# Editing a minibinder for a Mycoplasmopsis HAD hydrolase

The target is a COF family HAD hydrolase protein from Mycoplasmopsis.

Target sequence: MNKLIQKPKIIFIDLDGTTLDKRENGEVSISQENIDAVKECTKQGIEVVVSTGRGDVHFTWELSKKMGLTKNIIFWNGSKVVKNNETIFARAIAPTTIQKMFDLAAKNGITTIINSNYKQKSYSTCLFYKAGILFRGASAKKYKDFKNDEDVFKLIFWHIRGAKLKKFYEALLANFSNEVTVSYAGVKNNYLEVTAIGCSKGEAEEFYAKASNIEIKDCMHIGDSMNDHTTCGVVGNVVALANSVPKYKEDADTISPYPCNTGGLAKTLKSLVLD

Starting binder: MTREEVIRKAREKAKEYFDYDEDSLEKALQLLFDELLDEIRENKDGDDDDDDDYDEVLSDIENFFDFMNEIEDFI

The two are predicted to dock like this:
């Protein structure tokens, strides 16, 4: 891995598996090494933008702000783009599609979480799920009380019985594949993640660059997983950290020897970009 | 696999992620086992001696603890 001849104008960075390399008080956080490297990019005239599967919630902004990145984030794998504290793109799942999926979920005893907000926006009849979140100070709602009155950028579907979740997954594909993207997610591939069709990190980063009057070929993406793979062939320099999934490494432009948990973002930036 | 073996493995799984009080954990696991086993057997027309039922219960319990561990990452 060799120093670039020309520095990128924008570097898009993932959070989980890329930037979030330590824990503080049981919560994921960012090492001072990674913070300092990102701030050094900014000092050298390189814009850094968080591009994450995480939602537009307070904690995501807190993580970004630790790196001095206070105005711009791409959320929910490209479903919402904030630039200069303004939403410049958003694509929620259609309200009629939400209602149909909720009706099907209710019929099949599925647990649902809206917009990464299990504490206030989860729906379930599963006694064990309800008990589990009660220990975390949260209560699940009843499906009959669902009001389809907010924009939904991401849904999580889960069932304690994996066989029933698989059946629900197949039903979602059969009925909604033209309206939403559905995939298994999590470390154990044990829940479903649903977003509006046609949203990806690659598409959102290209949109962000265009809005900045910067060619996407002059941008870099640093990530580790399949939602980062959508940037391959789109963003000018796609970088895979050492902990990346095999398919992303295969198609990335650069493979970093540094894994996330060793301050790998900072080491990668220093080797590849920073003076 | 016996009920005792399922509960032992489930306890190991729960403690992998969480620091539970032993008596509370034991009571919760026994209830979870019974509920899942009843649900599995409600969907069957047959002999209750199916050894795969206990394997399925363990898998479902592990799913629950894995999900509860991961739920903090949804924020």
């Amino acid at each position: 891995m060799n120093k670039l001849i020309q520095k990128p104008k924008i570097i898009f960075i993932d959070l989980d598996g890329t930037t979030l390399d330590k824990r503080e008080n049981g919560e994921v956080s960012i090492s001072q090494e990674n913070i300092d490297a990102v701030k050094e990019c900014t000092k050298q005239g390189i814009e850094v933008v968080v591009s994450t599967g995480r939602g537009d919630v307070h904690f995501t902004w807190e993580l970004s702000k630790k790196m001095g990145l206070t105005k711009n984030i791409i959320f929910w794998n490209g479903s919402k783009v904030v630039k200069n504290n303004e939403t410049i793109f958003a694509r929620a799942i259609a309200p009629t599609t939400i209602q149909k999926m909720f009706d099907l979920a209710a019929k099949n005893g599925i647990t649902t979480i809206i917009n990464s907000n299990y504490k206030q926006k989860s729906y379930s009849t599963c006694l064990f799920y309800k008990a589990g979140i009660l220990f975390r100070g949260a209560s699940a709602k009843k499906y009959k009380d669902f009001k389809n009155d907010e924009d939904v950028f991401k849904l999580i579907f889960w069932h304690i019985r994996g066989a029933k979740l698989k059946k629900f997954y197949e039903a979602l594909l059969a009925n909604f594949s033209n309206e939403v993207t559905v995939s298994y997610a999590g470390v154990k591939n044990n829940y479903l993640e649903v977003t509006a069709i046609g949203c990806s990190k690659g598409e959102a980063e290209e949109f962000y660059a265009k809005a900045s009057n910067i060619e996407i070929k002059d941008c870099m993406h640093i990530g580790d997983s399949m939602n980062d793979h959508t940037t391959c062939g789109v963003v000018g320099n796609v970088v895979a950290l050492a902990n990346s999934v095999p398919k992303y490494k295969e198609d990335a432009d650069t493979i970093s020897p540094y894994p996330c948990n060793t301050g790998g973002l900072a080491k990668t930036l220093k080797s590849l970009v920073l003076d | 696999m016996t009920r005792e073996e399922v509960i032992r493995k489930a306890r190991e799984k729960a403690k992998e992620y969480f620091d539970y009080d032993e008596d509370s954990l034991e009571k919760a696991l026994q209830l979870l086992f019974d509920e899942l086993l009843d649900e599995i057997r409600e969907n069957k027309d047959g002999d209750d001696d199916d050894d795969d039922d206990y394997d399925e219960v363990l898998s479902d319990i592990e799913n629950f603890f894995d999900f509860m561990n991961e739920i903090e990452d949804f924020i």

All structures and binding changes here come from computer prediction, with nothing measured in the lab.

## Helix 3 and the binder's tail

What does Asp66Glu/Phe67Lys/Met68Asp do to the starting binder? Asp66 touches target Lys188, Phe67 nestles among target Ile113, Tyr129, Ile156, Trp158 and Tyr191, and Met68 meets target Tyr129 and Gly132.

Result: The mutant is less likely to bind, by the model, so the start remains the incumbent. The pose shifts, and of the new residues only Lys67 keeps a steady contact, with target Ile160. Charged side chains probably suit this hydrophobic patch poorly.

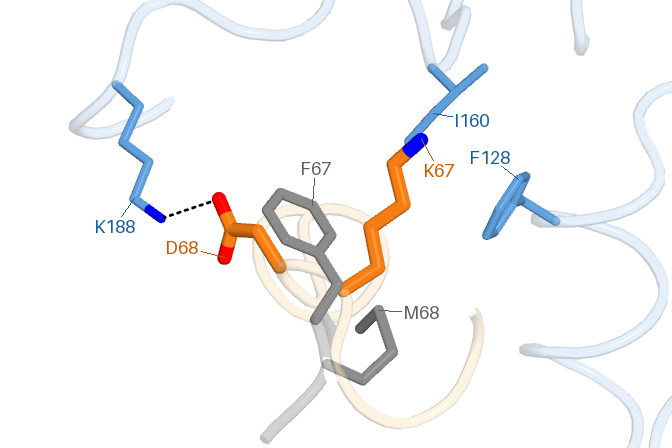
Phe67Lys/Met68Asp near target Phe128, Ile160 and Lys188, with the old binder overlaid on the new pose (old side chains gray, new orange, target blue). Throughout, dashed lines are the polar contacts of just the one model drawn; only those that persist from model to model count as bonds in the text.

How does Lys13Trp/Phe74Ile fare? Lys13 sits near the like-charged target Lys188, while Phe74 rests on target Ile113, Ser116, Ile156 and Tyr191.

Result: The pair is predicted to be harmless, but the incumbent stays. Trp13 finds no steady partner and Ile74 keeps only target Tyr191. A new salt bridge from binder Asp66 to target Lys188 may offset the lost packing.

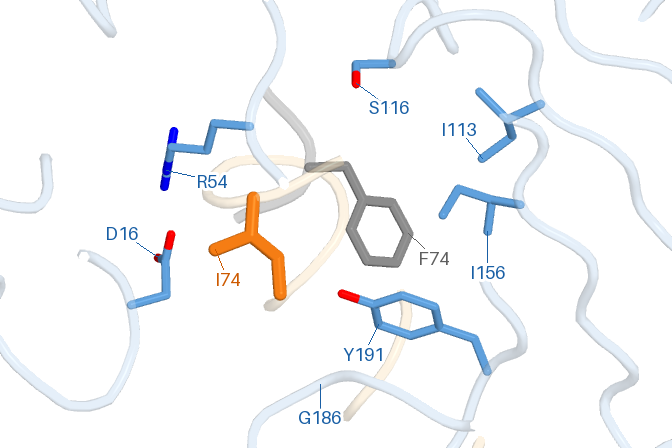
Phe74Ile beside target Ile113, Ser116, Ile156 and Tyr191.

## Around target Phe128, Ile160 and Arg161

What about Asp45Gly/Asp60Arg? Asp45 lies in a loop without steady target contact, and Asp60 forms a salt bridge with target Arg161.

Result: The predicted effect is neutral, and neither edit is kept. Gly45 stays clear of the target, while Arg60 lies along target Ile160 and Arg161 despite the like charge. The salt bridge seems dispensable, perhaps because arginine's long stem supplies packing instead.

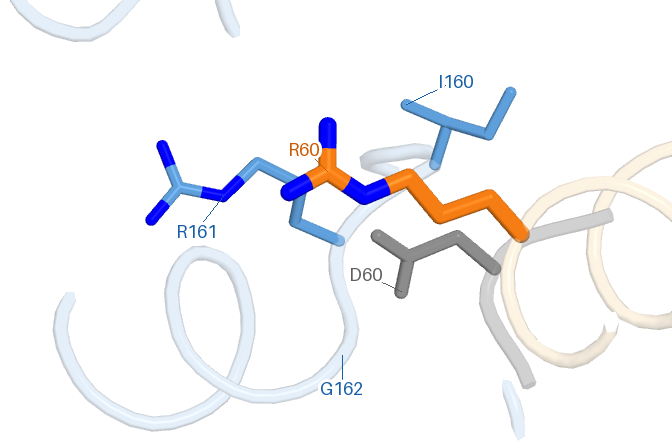
Asp60Arg beside target Ile160, Arg161 and Gly162.

How does Lys13Glu/Leu36Phe compare? Lys13 neighbors target Lys188, and Leu36, on helix 2, leans on target Ile160 and Arg161.

Result: This is expected to hurt badly and is dropped. Glu13 has no steady partner, Phe36 touches the same residues as leucine, and salt bridges appear elsewhere. The contacts do not explain the loss.

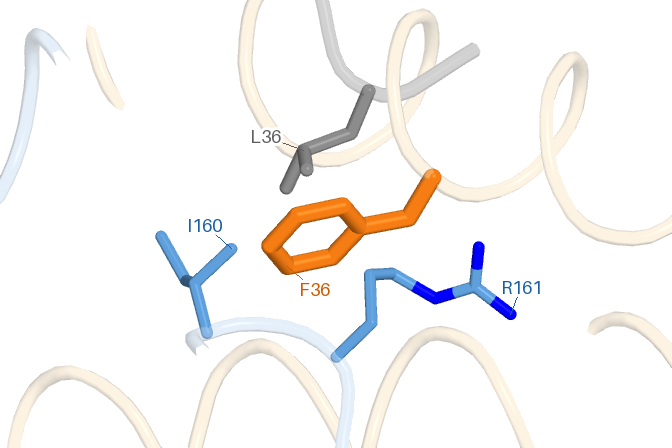
Leu36Phe against target Ile160 and Arg161.

What happens with Ile40Met/Phe64Thr/Ile75Phe? Ile40 grazes target Arg161, and Phe64 covers target Phe128 and Ile160. Ile75 touches target Phe59 and Tyr118, its backbone hydrogen-bonding to target Arg54.

Result: The predicted effect is strongly negative, so the incumbent holds. Met40 reaches target Arg161, Thr64 touches target Phe128 and Trp158, and Phe75 moves to target Asn117, Tyr118 and Lys119, losing the backbone bond. Either the small, polar threonine or the displaced tail could be responsible.

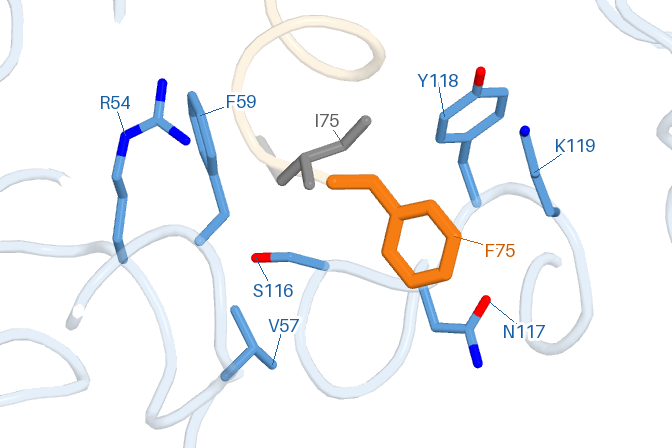
Ile75Phe among target Arg54, Phe59, Asn117, Tyr118 and Lys119.

## Along the face of helix 3

What comes of Asp60Phe/Ile71Leu/Asp73Leu? Asp60 pairs with target Arg161, Ile71 rests on target Tyr118, and Asp73 brushes target Arg54.

Result: Binding is about as likely as before, by the model, and the incumbent stays. Phe60 covers target Ile160 and Arg161, Leu71 touches target Tyr118 and Arg136, and Leu73 meets target Asp16. Added packing may balance the lost salt bridges.

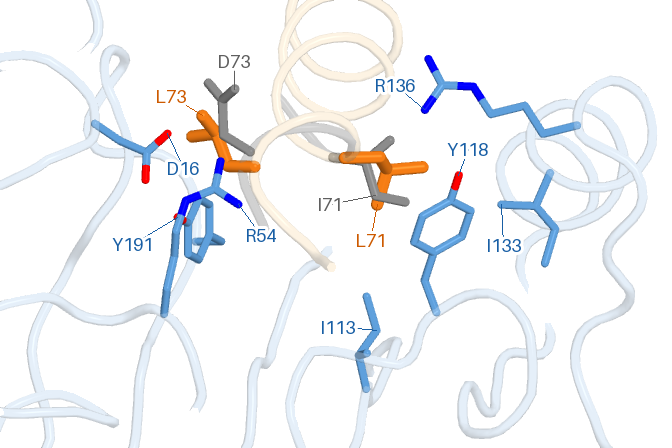
Ile71Leu/Asp73Leu near target Asp16, Arg54, Tyr118 and Arg136.

How does the binder respond to Tyr17Glu/Asn43His/Asn63Gln? Tyr17 and Asn43 only skim target Lys188 and Arg161, respectively. Asn63 hydrogen-bonds to target Trp158 and the backbone of target His159 and Ile160.

Result: These edits are predicted to be harmless, though none is adopted. Glu17 and His43 make no steady contact. Gln63 reproduces the hydrogen bonds, probably because it offers the same amide group.

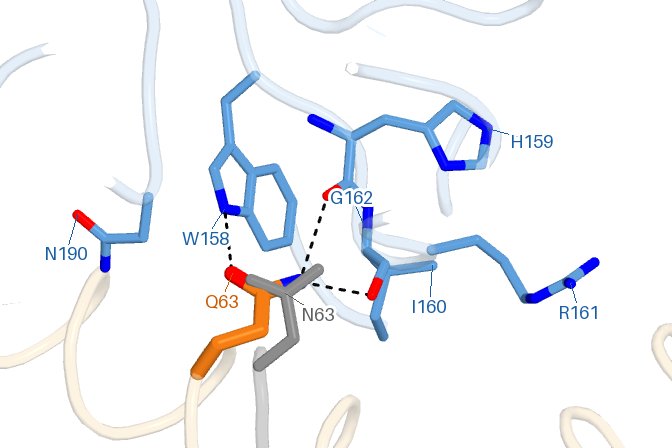
Asn63Gln beside target Trp158, His159 and Ile160.

What does Phe18Trp/Glu70Arg change? Phe18 lightly touches target Arg136. Glu70 lies on target Gly186 and Val187, hydrogen-bonding to the latter's backbone.

Result: The pair is expected to help, and this mutant becomes the incumbent. Trp18 remains marginal, while Arg70 gains a salt bridge with target Asp16 and a hydrogen bond to target Tyr191, despite target Arg54 nearby. Those bonds are a plausible cause, but neither edit is tested alone.

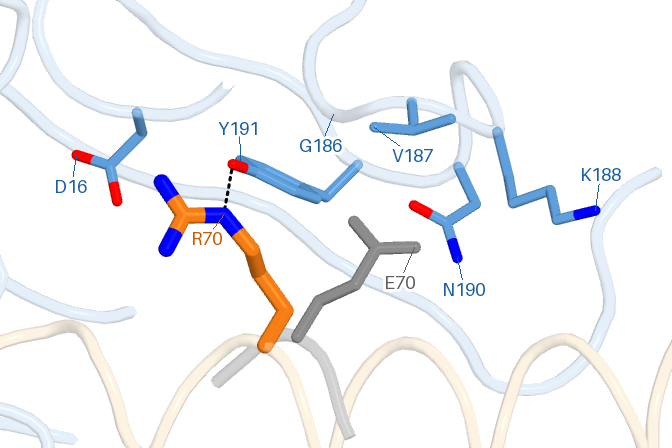
Glu70Arg near target Asp16, Gly186, Val187 and Tyr191.

And Ser24Ala/Asp60Arg/Phe64Leu? Ser24 has no steady target contact, Asp60 bonds with target Arg161 and the backbone of target Gly162, and Phe64 now touches target Phe128, Trp158 and Ile160.

Result: The mutant is more likely to bind, by the model, and takes over with all three edits. Arg60 lies on target Ile160 and Arg161, and Leu64 keeps target Phe128 and Trp158. Asp60Arg appeared in a neutral mutant earlier, so the gain may come from leucine's fit or from Ala24, still off the interface, steadying helix 2.

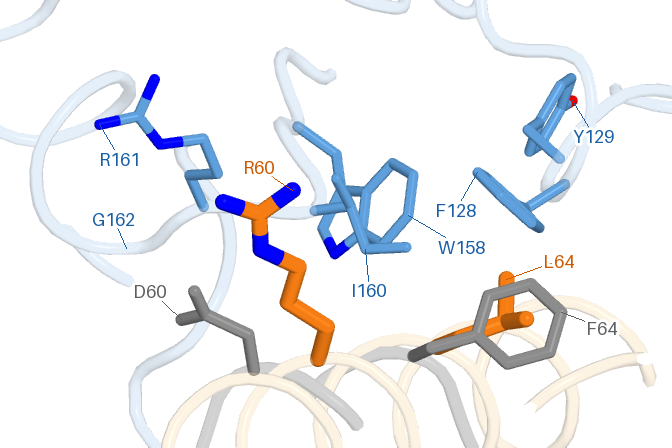
Phe64Leu/Asp60Arg beside target Phe128, Trp158, Ile160 and Arg161.

Where does Arg11Lys/Asp73Gln/Phe74Gln lead? Arg11 has no steady partner. Asp73 now forms a salt bridge with target Arg23, and Phe74 sits on target Ser116 and Ile156.

Result: The trio is predicted to be very harmful and is discarded. Lys11 remains unengaged, Gln73 hydrogen-bonds to the backbone of target Gly26 and Val28, and Gln74 to target Ser116, Lys154 and Tyr191. These bonds apparently fail to replace the salt bridge and hydrophobic packing.

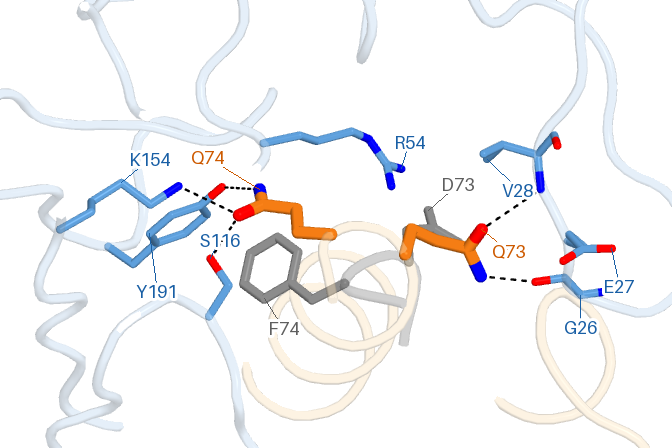
Phe74Gln/Asp73Gln near target Gly26, Val28, Ser116, Lys154 and Tyr191.

## The Phe128 patch and the Arg54 side of the target

What is the effect of Leu32Glu/Glu39Asp/Leu64Tyr? Leu32 presses on target Phe128, Glu39 grazes it, and Leu64 touches it along with target Trp158.

Result: By the model, binding is far less likely, and the incumbent stands. Glu32 still meets target Phe128, Asp39 skims target Arg161, and Tyr64 leaves target Trp158 while hydrogen-bonding to the backbone of target Phe128 and Gly132. Placing charged and polar groups against this greasy patch may be costly.

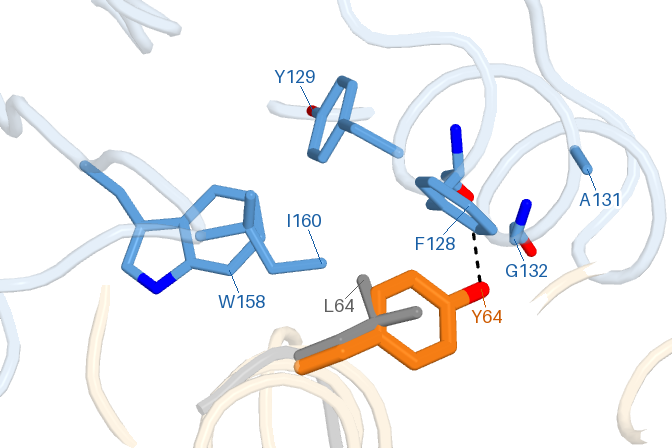
Leu64Tyr among target Phe128, Gly132, Trp158 and Ile160.

How about Leu32Pro/Leu64Phe? Both leucines flank target Phe128, and Leu64 also reaches target Trp158.

Result: The predicted effect is sharply negative, so both leucines stay. Pro32 still touches target Phe128, and Phe64 contacts target Phe128, Gly132 and Ile160. Since earlier incumbents carried Phe64, the likelier culprit is proline distorting helix 2.

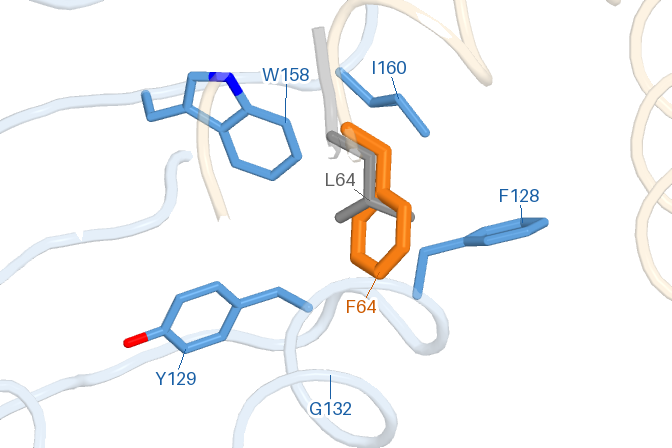
Leu64Phe near target Phe128, Gly132, Trp158 and Ile160.

What follows from Arg60Leu/Arg70Ala/Ile75Ala? Arg60 lies on target Ile160 and Arg161, Arg70 bonds with target Asp16 and Tyr191, and Ile75 now only brushes target Arg54, Val57 and Phe59.

Result: This is expected neither to help nor to hurt, leaving the incumbent in place. Leu60 keeps the packing, Ala70 just grazes target Tyr191, and Ala75 touches target Arg54. Arg70's bonds therefore look less important than they seemed, unless removing like-charge repulsion at binder positions 60 and 70 compensates.

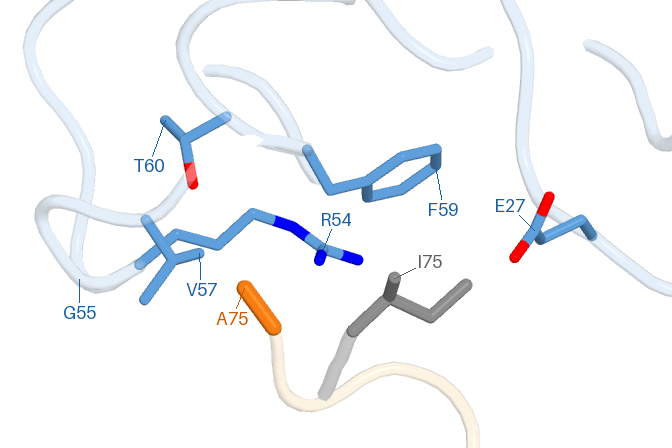
Ile75Ala beside target Arg54, Val57 and Phe59.

How does Glu39Thr/Leu64Met perform? Glu39 makes glancing contact with target Phe128, while Leu64 sits against target Phe128 and Trp158.

Result: The pair is expected to hurt considerably and is not kept. Thr39 has no steady contact and Met64 retains leucine's partners. Binder Arg70 loses its bonds, but the previous mutant managed without them, so the contacts offer no clear explanation.

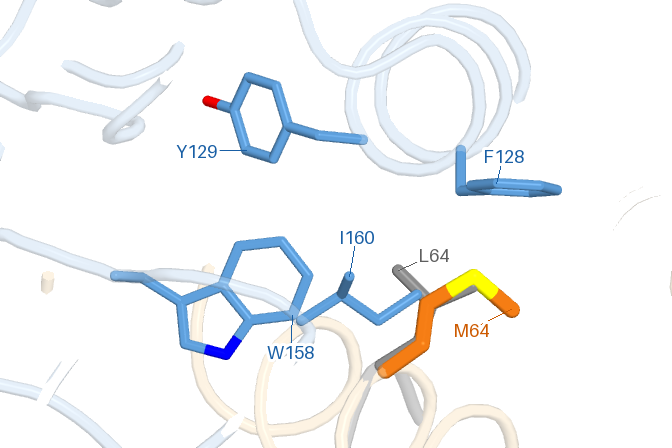
Leu64Met against target Phe128 and Trp158.

What does Asp66Glu/Ile71Leu/Glu72Met bring? Asp66 touches target Lys188, Ile71 touches target Tyr118, and Glu72 forms a salt bridge with target Arg136.

Result: The predicted effect is heavily negative, and the incumbent remains. Glu66 and Leu71 keep their partners, but Met72 only skims target Arg23, Gly26 and Arg136. Leu71 was tolerated earlier, making the lost salt bridge a likely cause, though Glu66 may contribute.

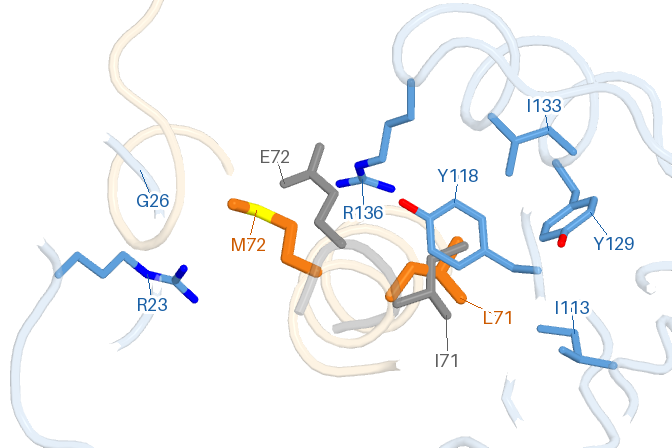
Ile71Leu/Glu72Met near target Arg23, Tyr118 and Arg136.

## What this target wants

The best design carries Phe18Trp/Ser24Ala/Asp60Arg/Phe64Leu/Glu70Arg. By the model it is more likely to bind than the start, and its interface is confidently predicted.

Final binder: MTREEVIRKAREKAKEYWDYDEDALEKALQLLFDELLDEIRENKDGDDDDDDDYDEVLSRIENLFDFMNRIEDFI

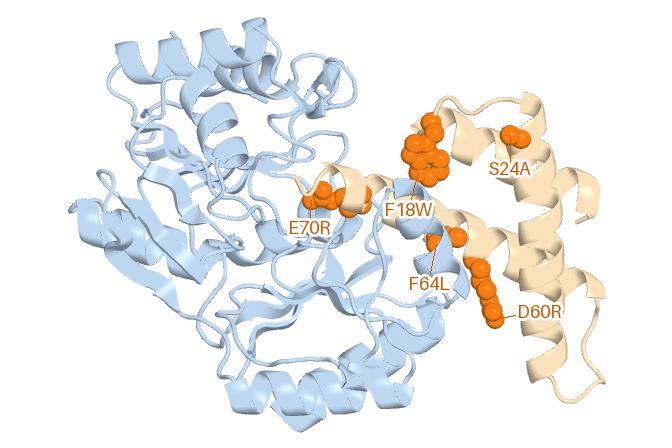
The final complex, with the target pale blue, the binder pale orange and side chains that differ from the start as orange spheres.

The predictions favor a hydrophobic face on binder helix 3. Phe67 sits among target Tyr129, Trp158 and Tyr191, with Met68 beside it and Leu64 against target Phe128 and Trp158. Leucines at binder positions 32 and 36 also cover target Phe128, while isoleucine or leucine at 71 and phenylalanine or isoleucine at 74 extend the nonpolar surface.

Around that core, they favor an amide at binder position 63 for the target's Trp158 to Ile160 stretch, and glutamate at 72 for target Arg136. Binder positions 60 and 70 are more permissive: 60 accepts aspartate, arginine, leucine or phenylalanine, and 70 accepts arginine or alanine.

Because every mutant combines edits, the warnings are inferences. The predictions argue against charges at binder positions 32, 67 and 68, polar side chains at 64 and 74, and proline in helix 2. Even conservative swaps near positions 36, 39 and 64 deserve caution, since similar contacts can accompany much weaker predicted binding.